Biochemist: The target is an adhesin domain-containing protein from an unclassified Halorubrum.

Target sequence: MTVRAVNTDEIGVRVLKRSVVGARGLEDITVRIGVESGVLTVETSLADEVTWFTRSSPGTDVSITVPQGTAGPIVSSAASRLGNVSLFDTRGDTIARTNLGDVTAARVDGYLTLESELGTILADDVTGLDRVRTELGQIKVEVAGLRTDVEIGTRMGDVVVGVAETLDLDVVAESDASVDSDLPLTGGRSERRRVTGRLNAGGSRLHVFSDVGEVSLRMM

Starting minibinder: MKKFYNKKGKKVKSKNGEVEFTDKDLEVRLEYSIDEDDDEYEEYEYLFLRKKDKGKLPSGIKVKNGN

Folding the sequences together gives this model.
């Protein structure tokens, strides 16, 4: 699934339906597209929830293009269970979620919640982050803004967080493997498995963690 | 391969689903095509929304792929 702002005056919704069990497999796919109270809703569903084969199973891929800037809609959610979720050049405080797949956000004007269960999460050039979580996979994100206390973490996988040098944060980073940080923190402790301290004046709490994997904090 | 176009602000029957619009301020164009290869079927559905002279595009969007 992809939502992208481009140079257009239209909203484009493109749904690919796929079946390797014949044309009748496409009949198990429902597509609902409508506008209510100024909100465009795009939803696809499968009649059979036991479909677990890759491209050989009935499935959908959704691609949406919107106008750039203030002419374009605010993206509030983009969700899947199977497959990747990507946001490019969009605006809005967005919840982007999947279960089996990667979550990617680039050049998004908003505060993001990014979640997976099995997959990698990437975020680059975003206004801010509200939450970043996966269970089995890597995280590589840049923090340019926080508006609340924020959790960035995985159970198994490496976590790399770039931190804007101008932020006022209370930092906690921890891992059962190792933590490495080049942040100029004060008023805390730096141990192999745990780094704490204040960036600049302090403020919102940034909690970065992995159970099994390396945690790396980098100055941006 | 079948193609059809939608008129704005009305329910439109698609091959495997429903495209619902009650907004008279939008132009809606629906296209689709089927690509058949020996063991694999792919169907593309394209919906394009453009505002009318006095209309507005949706101000928000929500997307759920139910794979």

Structural biologist: All structures and binding effects here are computed predictions, not measurements.

Biochemist: What do L49E and V63A do in the first trial?

Structural biologist: They are expected to reduce affinity greatly. Binder Leu49 rests against target Ile11 and Leu40; glutamate loses both, along with the backbone bond to Ile11, and faces the like charge of target Glu10. Ala63 no longer reaches target Val42 or Ile64, and the binder shifts. Lost hydrophobic contact probably costs at both sites.

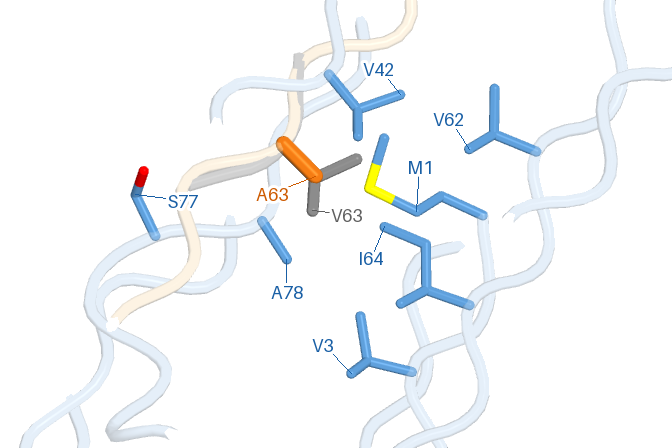
V63A near target Met1, Val42 and Ile64, with the old side chain gray, the new orange and target residues blue. Only one of the repeated predictions is pictured each time, with dashes for its possible hydrogen bonds; some don't hold up in repeat predictions, and the text doesn't count them.

Biochemist: What about F48Y with P58W?

Structural biologist: This is expected to be a much weaker binder. Phe48 normally covers target Gly12 and Arg14, while loop residue Pro58 nestles against target Ile11, Val35 and Leu40. Tryptophan may be too bulky there, but no reliable complex emerges to show it.

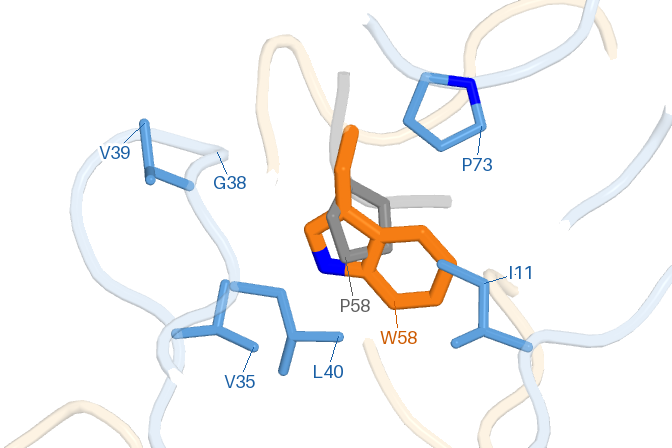
P58W near target Ile11, Val35 and Leu40.

Biochemist: And Y41E, L49N and S59L?

Structural biologist: Expected affinity falls sharply, and the binder's placement becomes uncertain. Its Tyr41 ordinarily lies against target Gly22, Ala23 and Leu26, and its Ser59 makes backbone bonds to target Gly38 and Ile74. Turning both Tyr41 and Leu49 polar plausibly strips away hydrophobic anchors.

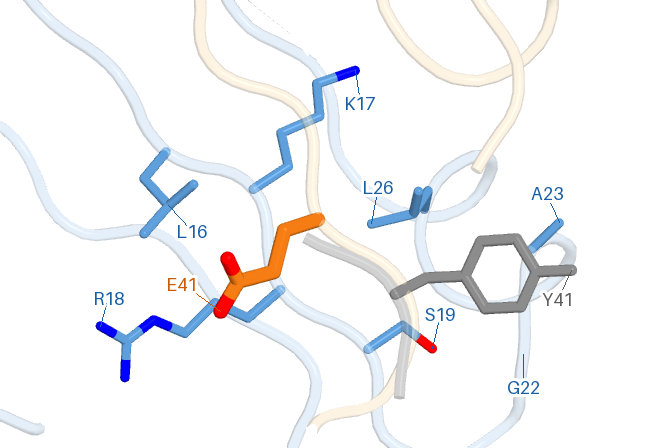
Y41E near target Gly22, Ala23 and Leu26.

Biochemist: How do I61F and K62E fare?

Structural biologist: They are expected to reduce affinity. In the binder's third strand, Ile61 touches target Leu40, Ile64, Pro73 and Val75. Phenylalanine reaches additional hydrophobic residues, but its backbone bonds move from target Ile74 and Ser76 to Ser77 and Ala79, suggesting that the ring disturbs strand pairing. Glu62 keeps lysine's contacts.

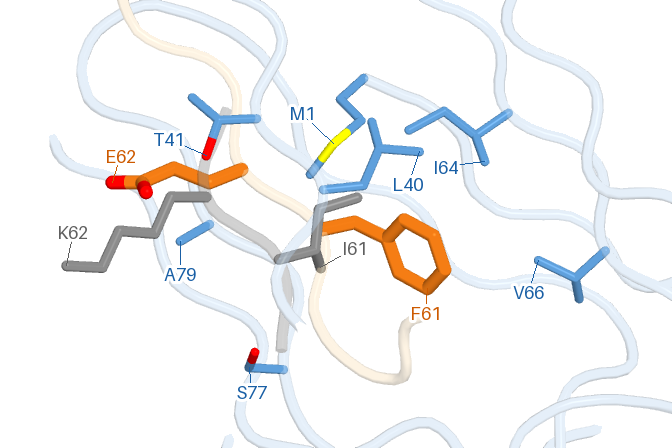
I61F and K62E near target Leu40, Ile64 and Ser77, with the old binder overlaid on the new pose.

Biochemist: What follows from Y44F, F48H and I61N?

Structural biologist: A far weaker binder is expected, with no dependable pose. Binder Tyr44 and Phe48 ordinarily cover target Leu16 and Arg14, respectively. Placing polar asparagine in the hydrophobic surroundings of Ile61 is a plausible cause, though the mutations cannot be separated.

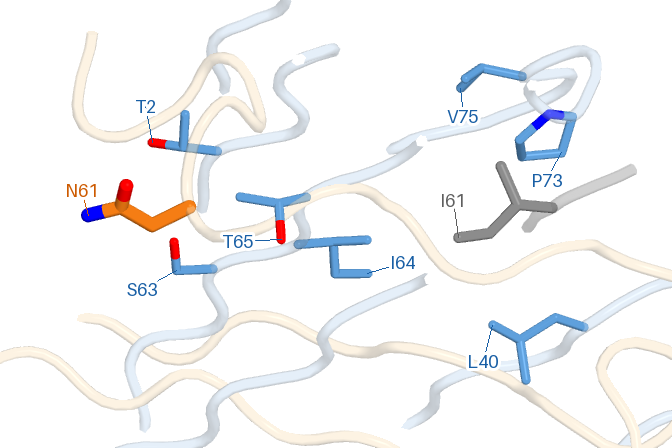
I61N, overlaid on the earlier pose, near target Leu40, Ile64 and Val75.

Biochemist: What about E20A, Y44E and F48K?

Structural biologist: The set is expected to reduce affinity. Binder Glu44 trades contact with target Leu16 for a salt bridge to Arg14, and Ala20 only grazes the target. Lys48 pairs with target Glu10, but the phenylalanine's packing disappears, as does the bridge from binder Arg50 to target Asp9. Those losses may outweigh the new charge pairs.

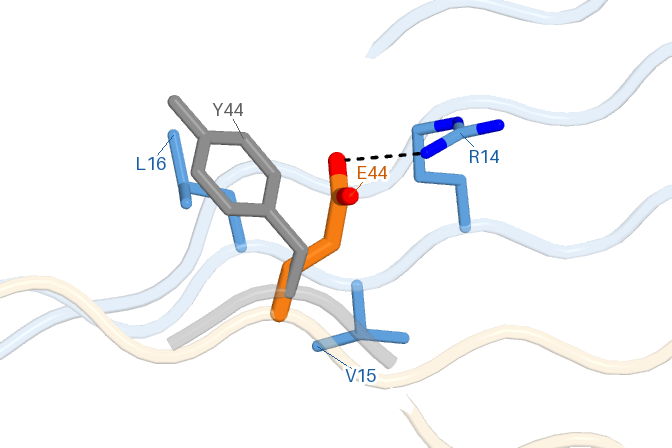
Y44E near target Arg14 and Leu16.

Biochemist: And D23G, Y41R and Y46R?

Structural biologist: Expected affinity drops steeply, leaving no trustworthy complex. Binder Asp23 hardly touches the target to begin with. Arginine could be a poor substitute for Tyr41 against target Ala23 and Leu26, and at position 46 it may repel target Arg14, which tyrosine lies against.

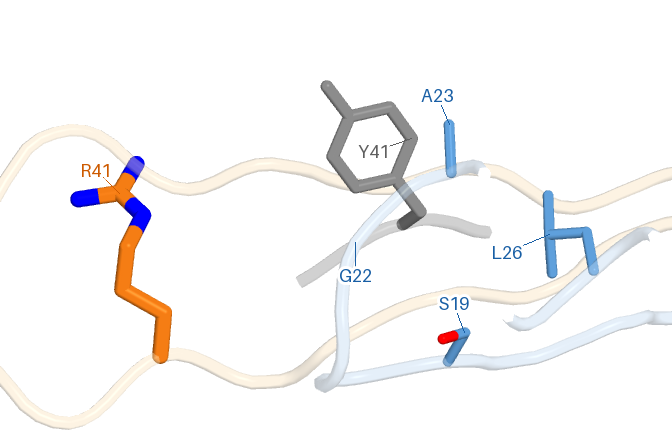
Y41R, overlaid on the earlier pose, near target Gly22, Ala23 and Leu26.

Biochemist: What do Y46E and G66D do?

Structural biologist: Expected affinity is essentially unchanged. Binder Glu46 still lies against target Arg14, and Asp66 gains a salt bridge to target Arg81. Binder Glu42 loses its bridge to target Arg18, however, so the changes may cancel. The starting design remains the running best.

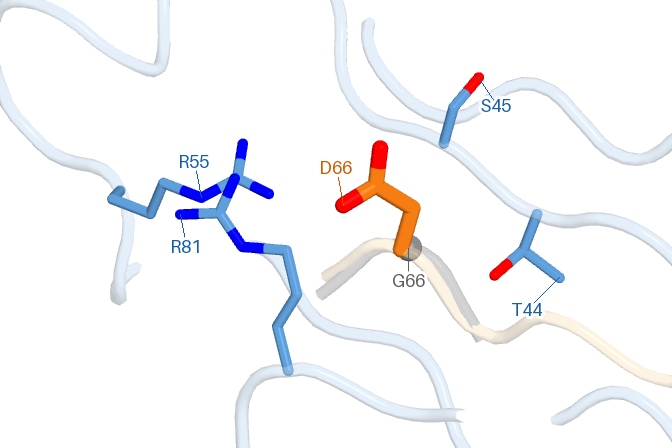
G66D near target Thr44 and Arg81.

Biochemist: How about Y44E, G60E and N67V?

Structural biologist: Together they are expected to enhance affinity, and this becomes the running best. Binder Glu44 again bridges to target Arg14. Glu60 keeps glycine's backbone bonds while adding contact with target Val39 and Ile74 and a hydrogen bond to Ser76. At the binder's tip, Val67 exchanges asparagine's hydrogen bonds for broader packing, reaching target Thr44, Ser45 and Leu46. Any of these could contribute.

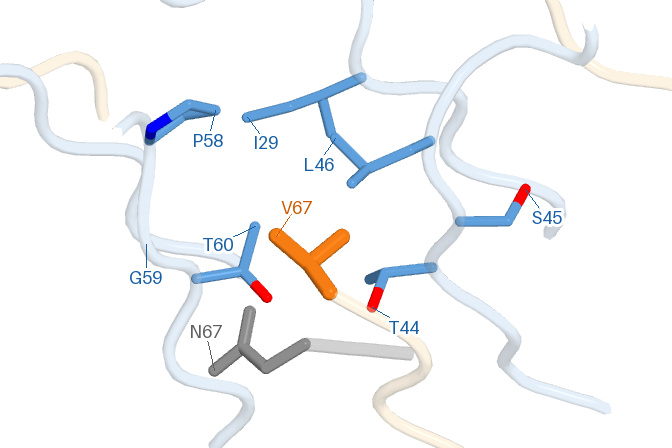
N67V near target Thr44, Leu46 and Thr60.

Biochemist: On that background, what do V19L, Y41S and L49N do?

Structural biologist: They are expected to give a weaker binder. Its Leu19 makes no lasting contact. Ser41 loses the tyrosine's packing and its backbone bond to target Ser19, while Asn49 leaves target Ile11 and Leu40 to hydrogen-bond with Glu10. The pose moves, consistent with both positions serving as anchors.

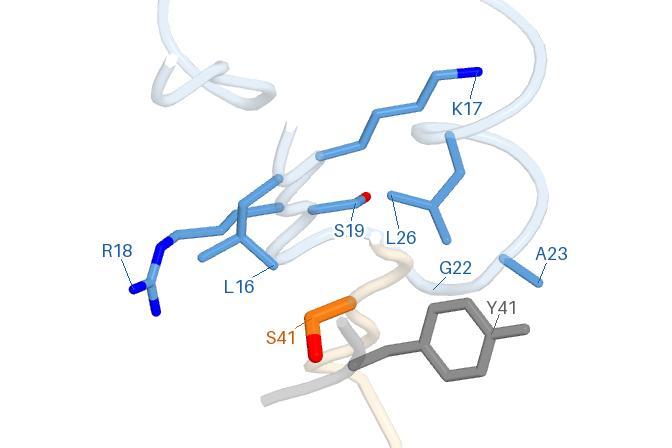
Y41S near target Ser19, Ala23 and Leu26.

Biochemist: And E40Y, E45I and Y46E?

Structural biologist: Little change in affinity is expected, so they are not kept. Binder Ile45 adds contact with target Val31, but Tyr40 forfeits the salt bridge to target Arg18, and Glu46 lacks tyrosine's hydrogen bond to target Arg14. Gains and losses seem to balance.

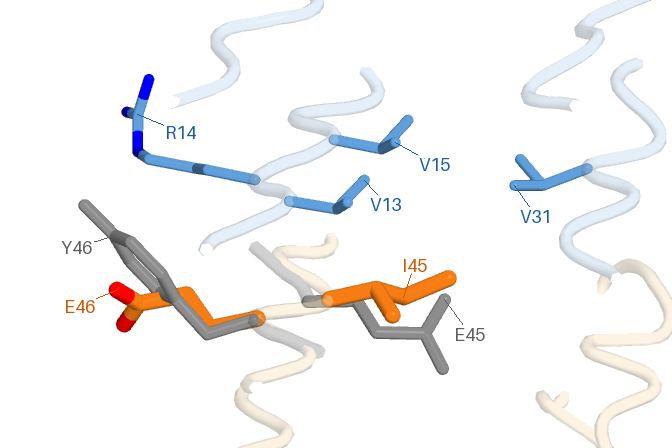
E45I and Y46E near target Arg14, Val15 and Val31.

Biochemist: What happens with E45D, F48W and L49W?

Structural biologist: They are expected to reduce affinity severely. Binder Asp45 loses the backbone bond to target Val15, Trp48 only skims target Glu10, and Trp49 loses leucine's contact with target Leu40. Aspartate's low strand propensity and the adjacent bulky rings may all disrupt the fit.

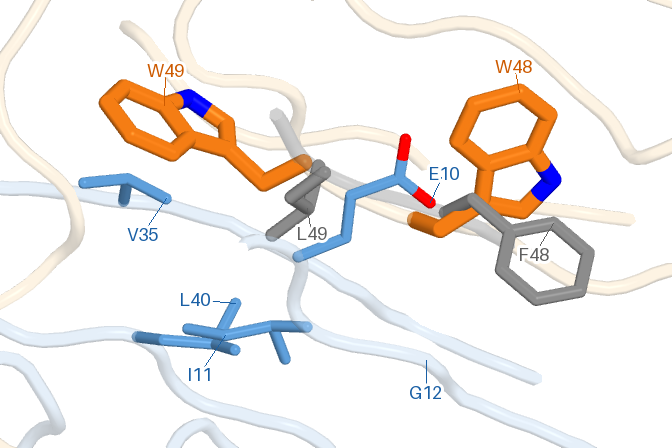
F48W and L49W near target Glu10, Ile11 and Leu40.

Biochemist: What about E45K with Y46H?

Structural biologist: This is expected to be a stronger binder, and it takes over as the running best. Its Lys45 keeps the backbone bond to target Val15, while His46 gives up a hydrogen bond to target Arg14 but packs against both Arg14 and Gly12. Binder Glu43 regains a salt bridge to target Lys17, and Phe21 meets target Ile33. Other contacts disappear, so the source of the gain is unclear.

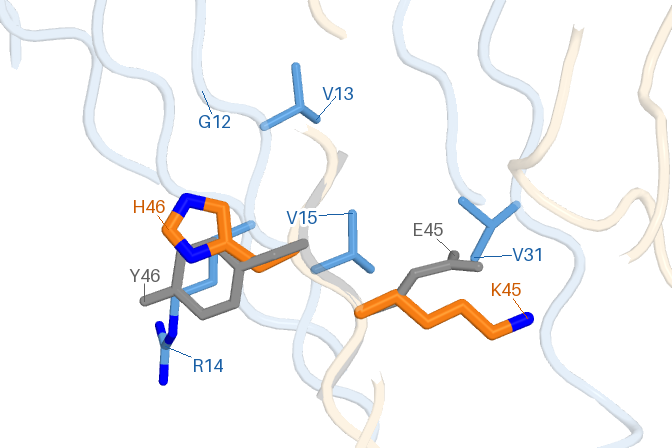
E45K and Y46H near target Gly12, Arg14 and Val15.

Biochemist: How do G17N and N65A compare with that?

Structural biologist: Lower affinity is expected. Binder Asn17 merely brushes target Glu27. Ala65 preserves the backbone pairing but loses asparagine's hydrogen bonds to target Thr44 and Thr60 and its contact with Val62, the likelier cost.

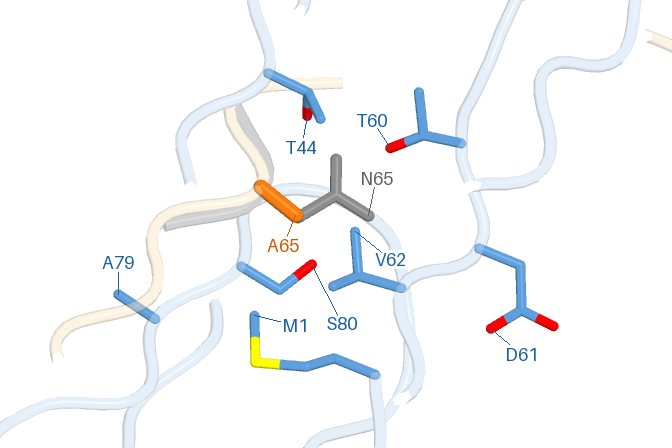
N65A near target Thr44, Thr60 and Val62.

Biochemist: And G17N with L47V and S59E?

Structural biologist: These are also expected to reduce affinity. Binder Asn17 hydrogen-bonds to target Lys17, its loop gains backbone bonds, and Glu59 keeps serine's. The shorter Val47, however, no longer reaches target Ile33. That may matter, although G17N, shared with the previous trial, could also be responsible.

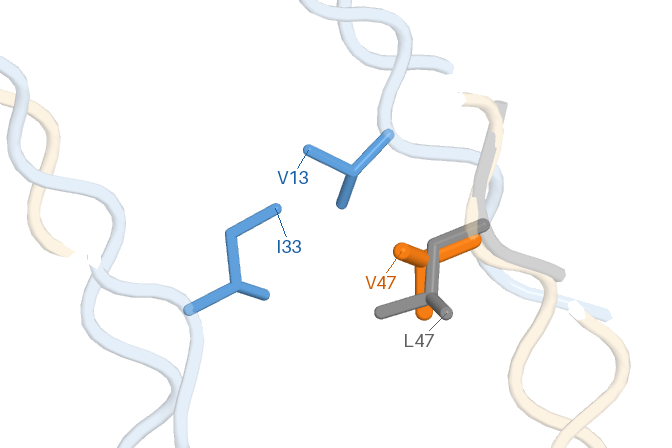
L47V near target Val13 and Ile33.

Biochemist: What do K45Y and L49I do?

Structural biologist: Expected affinity stays about level, and the running best stands. Binder Tyr45 adds contact with target Val31, and Ile49 reproduces leucine's contacts with target Ile11 and Leu40, suggesting that a similarly sized hydrophobic residue suffices.

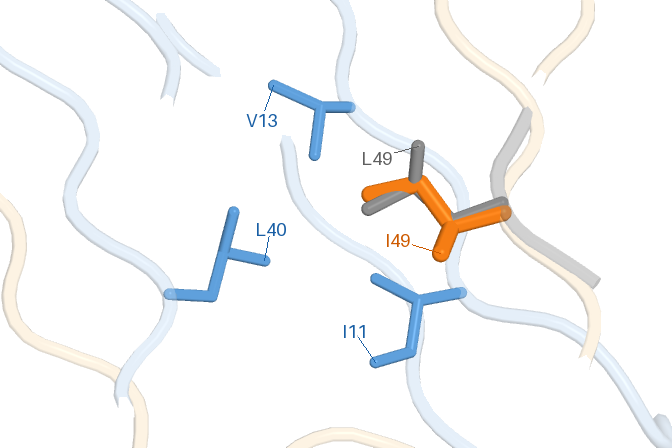
L49I near target Ile11 and Leu40.

Biochemist: Which design is best overall?

Structural biologist: The one carrying Y44E, E45K, Y46H, G60E and N67V. It is expected to be a stronger binder than the start, and its interface is confidently predicted.

Final sequence: MKKFYNKKGKKVKSKNGEVEFTDKDLEVRLEYSIDEDDDEYEEEKHLFLRKKDKGKLPSEIKVKNGV

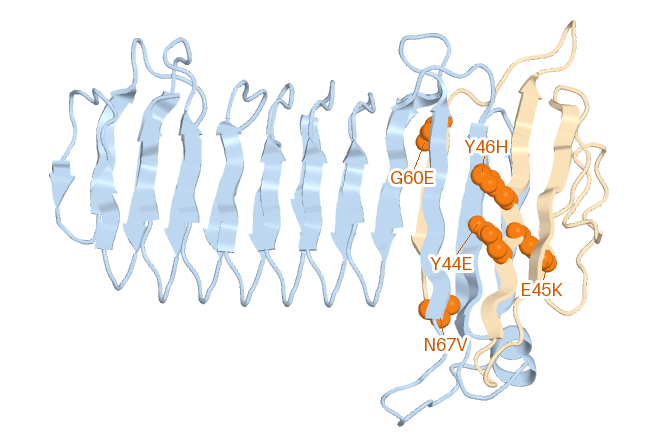
The final complex, with the target pale blue, the binder pale orange and changed side chains as orange spheres.

Biochemist: What does this target want from a binder?

Structural biologist: The predictions favor two strands pairing with the target's backbone: binder positions 41 to 49 along target Ile11 to Ser19, and positions 60 to 65 between the target stretches around Leu40 and Ser76. On the binder, they favor an aromatic Tyr41, medium-sized hydrophobic residues at 47, 49, 61 and 63, a compact Pro58, and Asn65 for hydrogen bonding. Glu44 facing target Arg14, His46, Glu60 and Val67 fit well, while position 45 accepts varied side chains provided its backbone pairing survives.

Since the mutations come in groups, individual effects remain inferences. Still, the predictions argue against polar or smaller replacements for the hydrophobic anchors, against bulky rings at 49, 58 or 61, and against gaining a salt bridge at the expense of packing and strand pairing.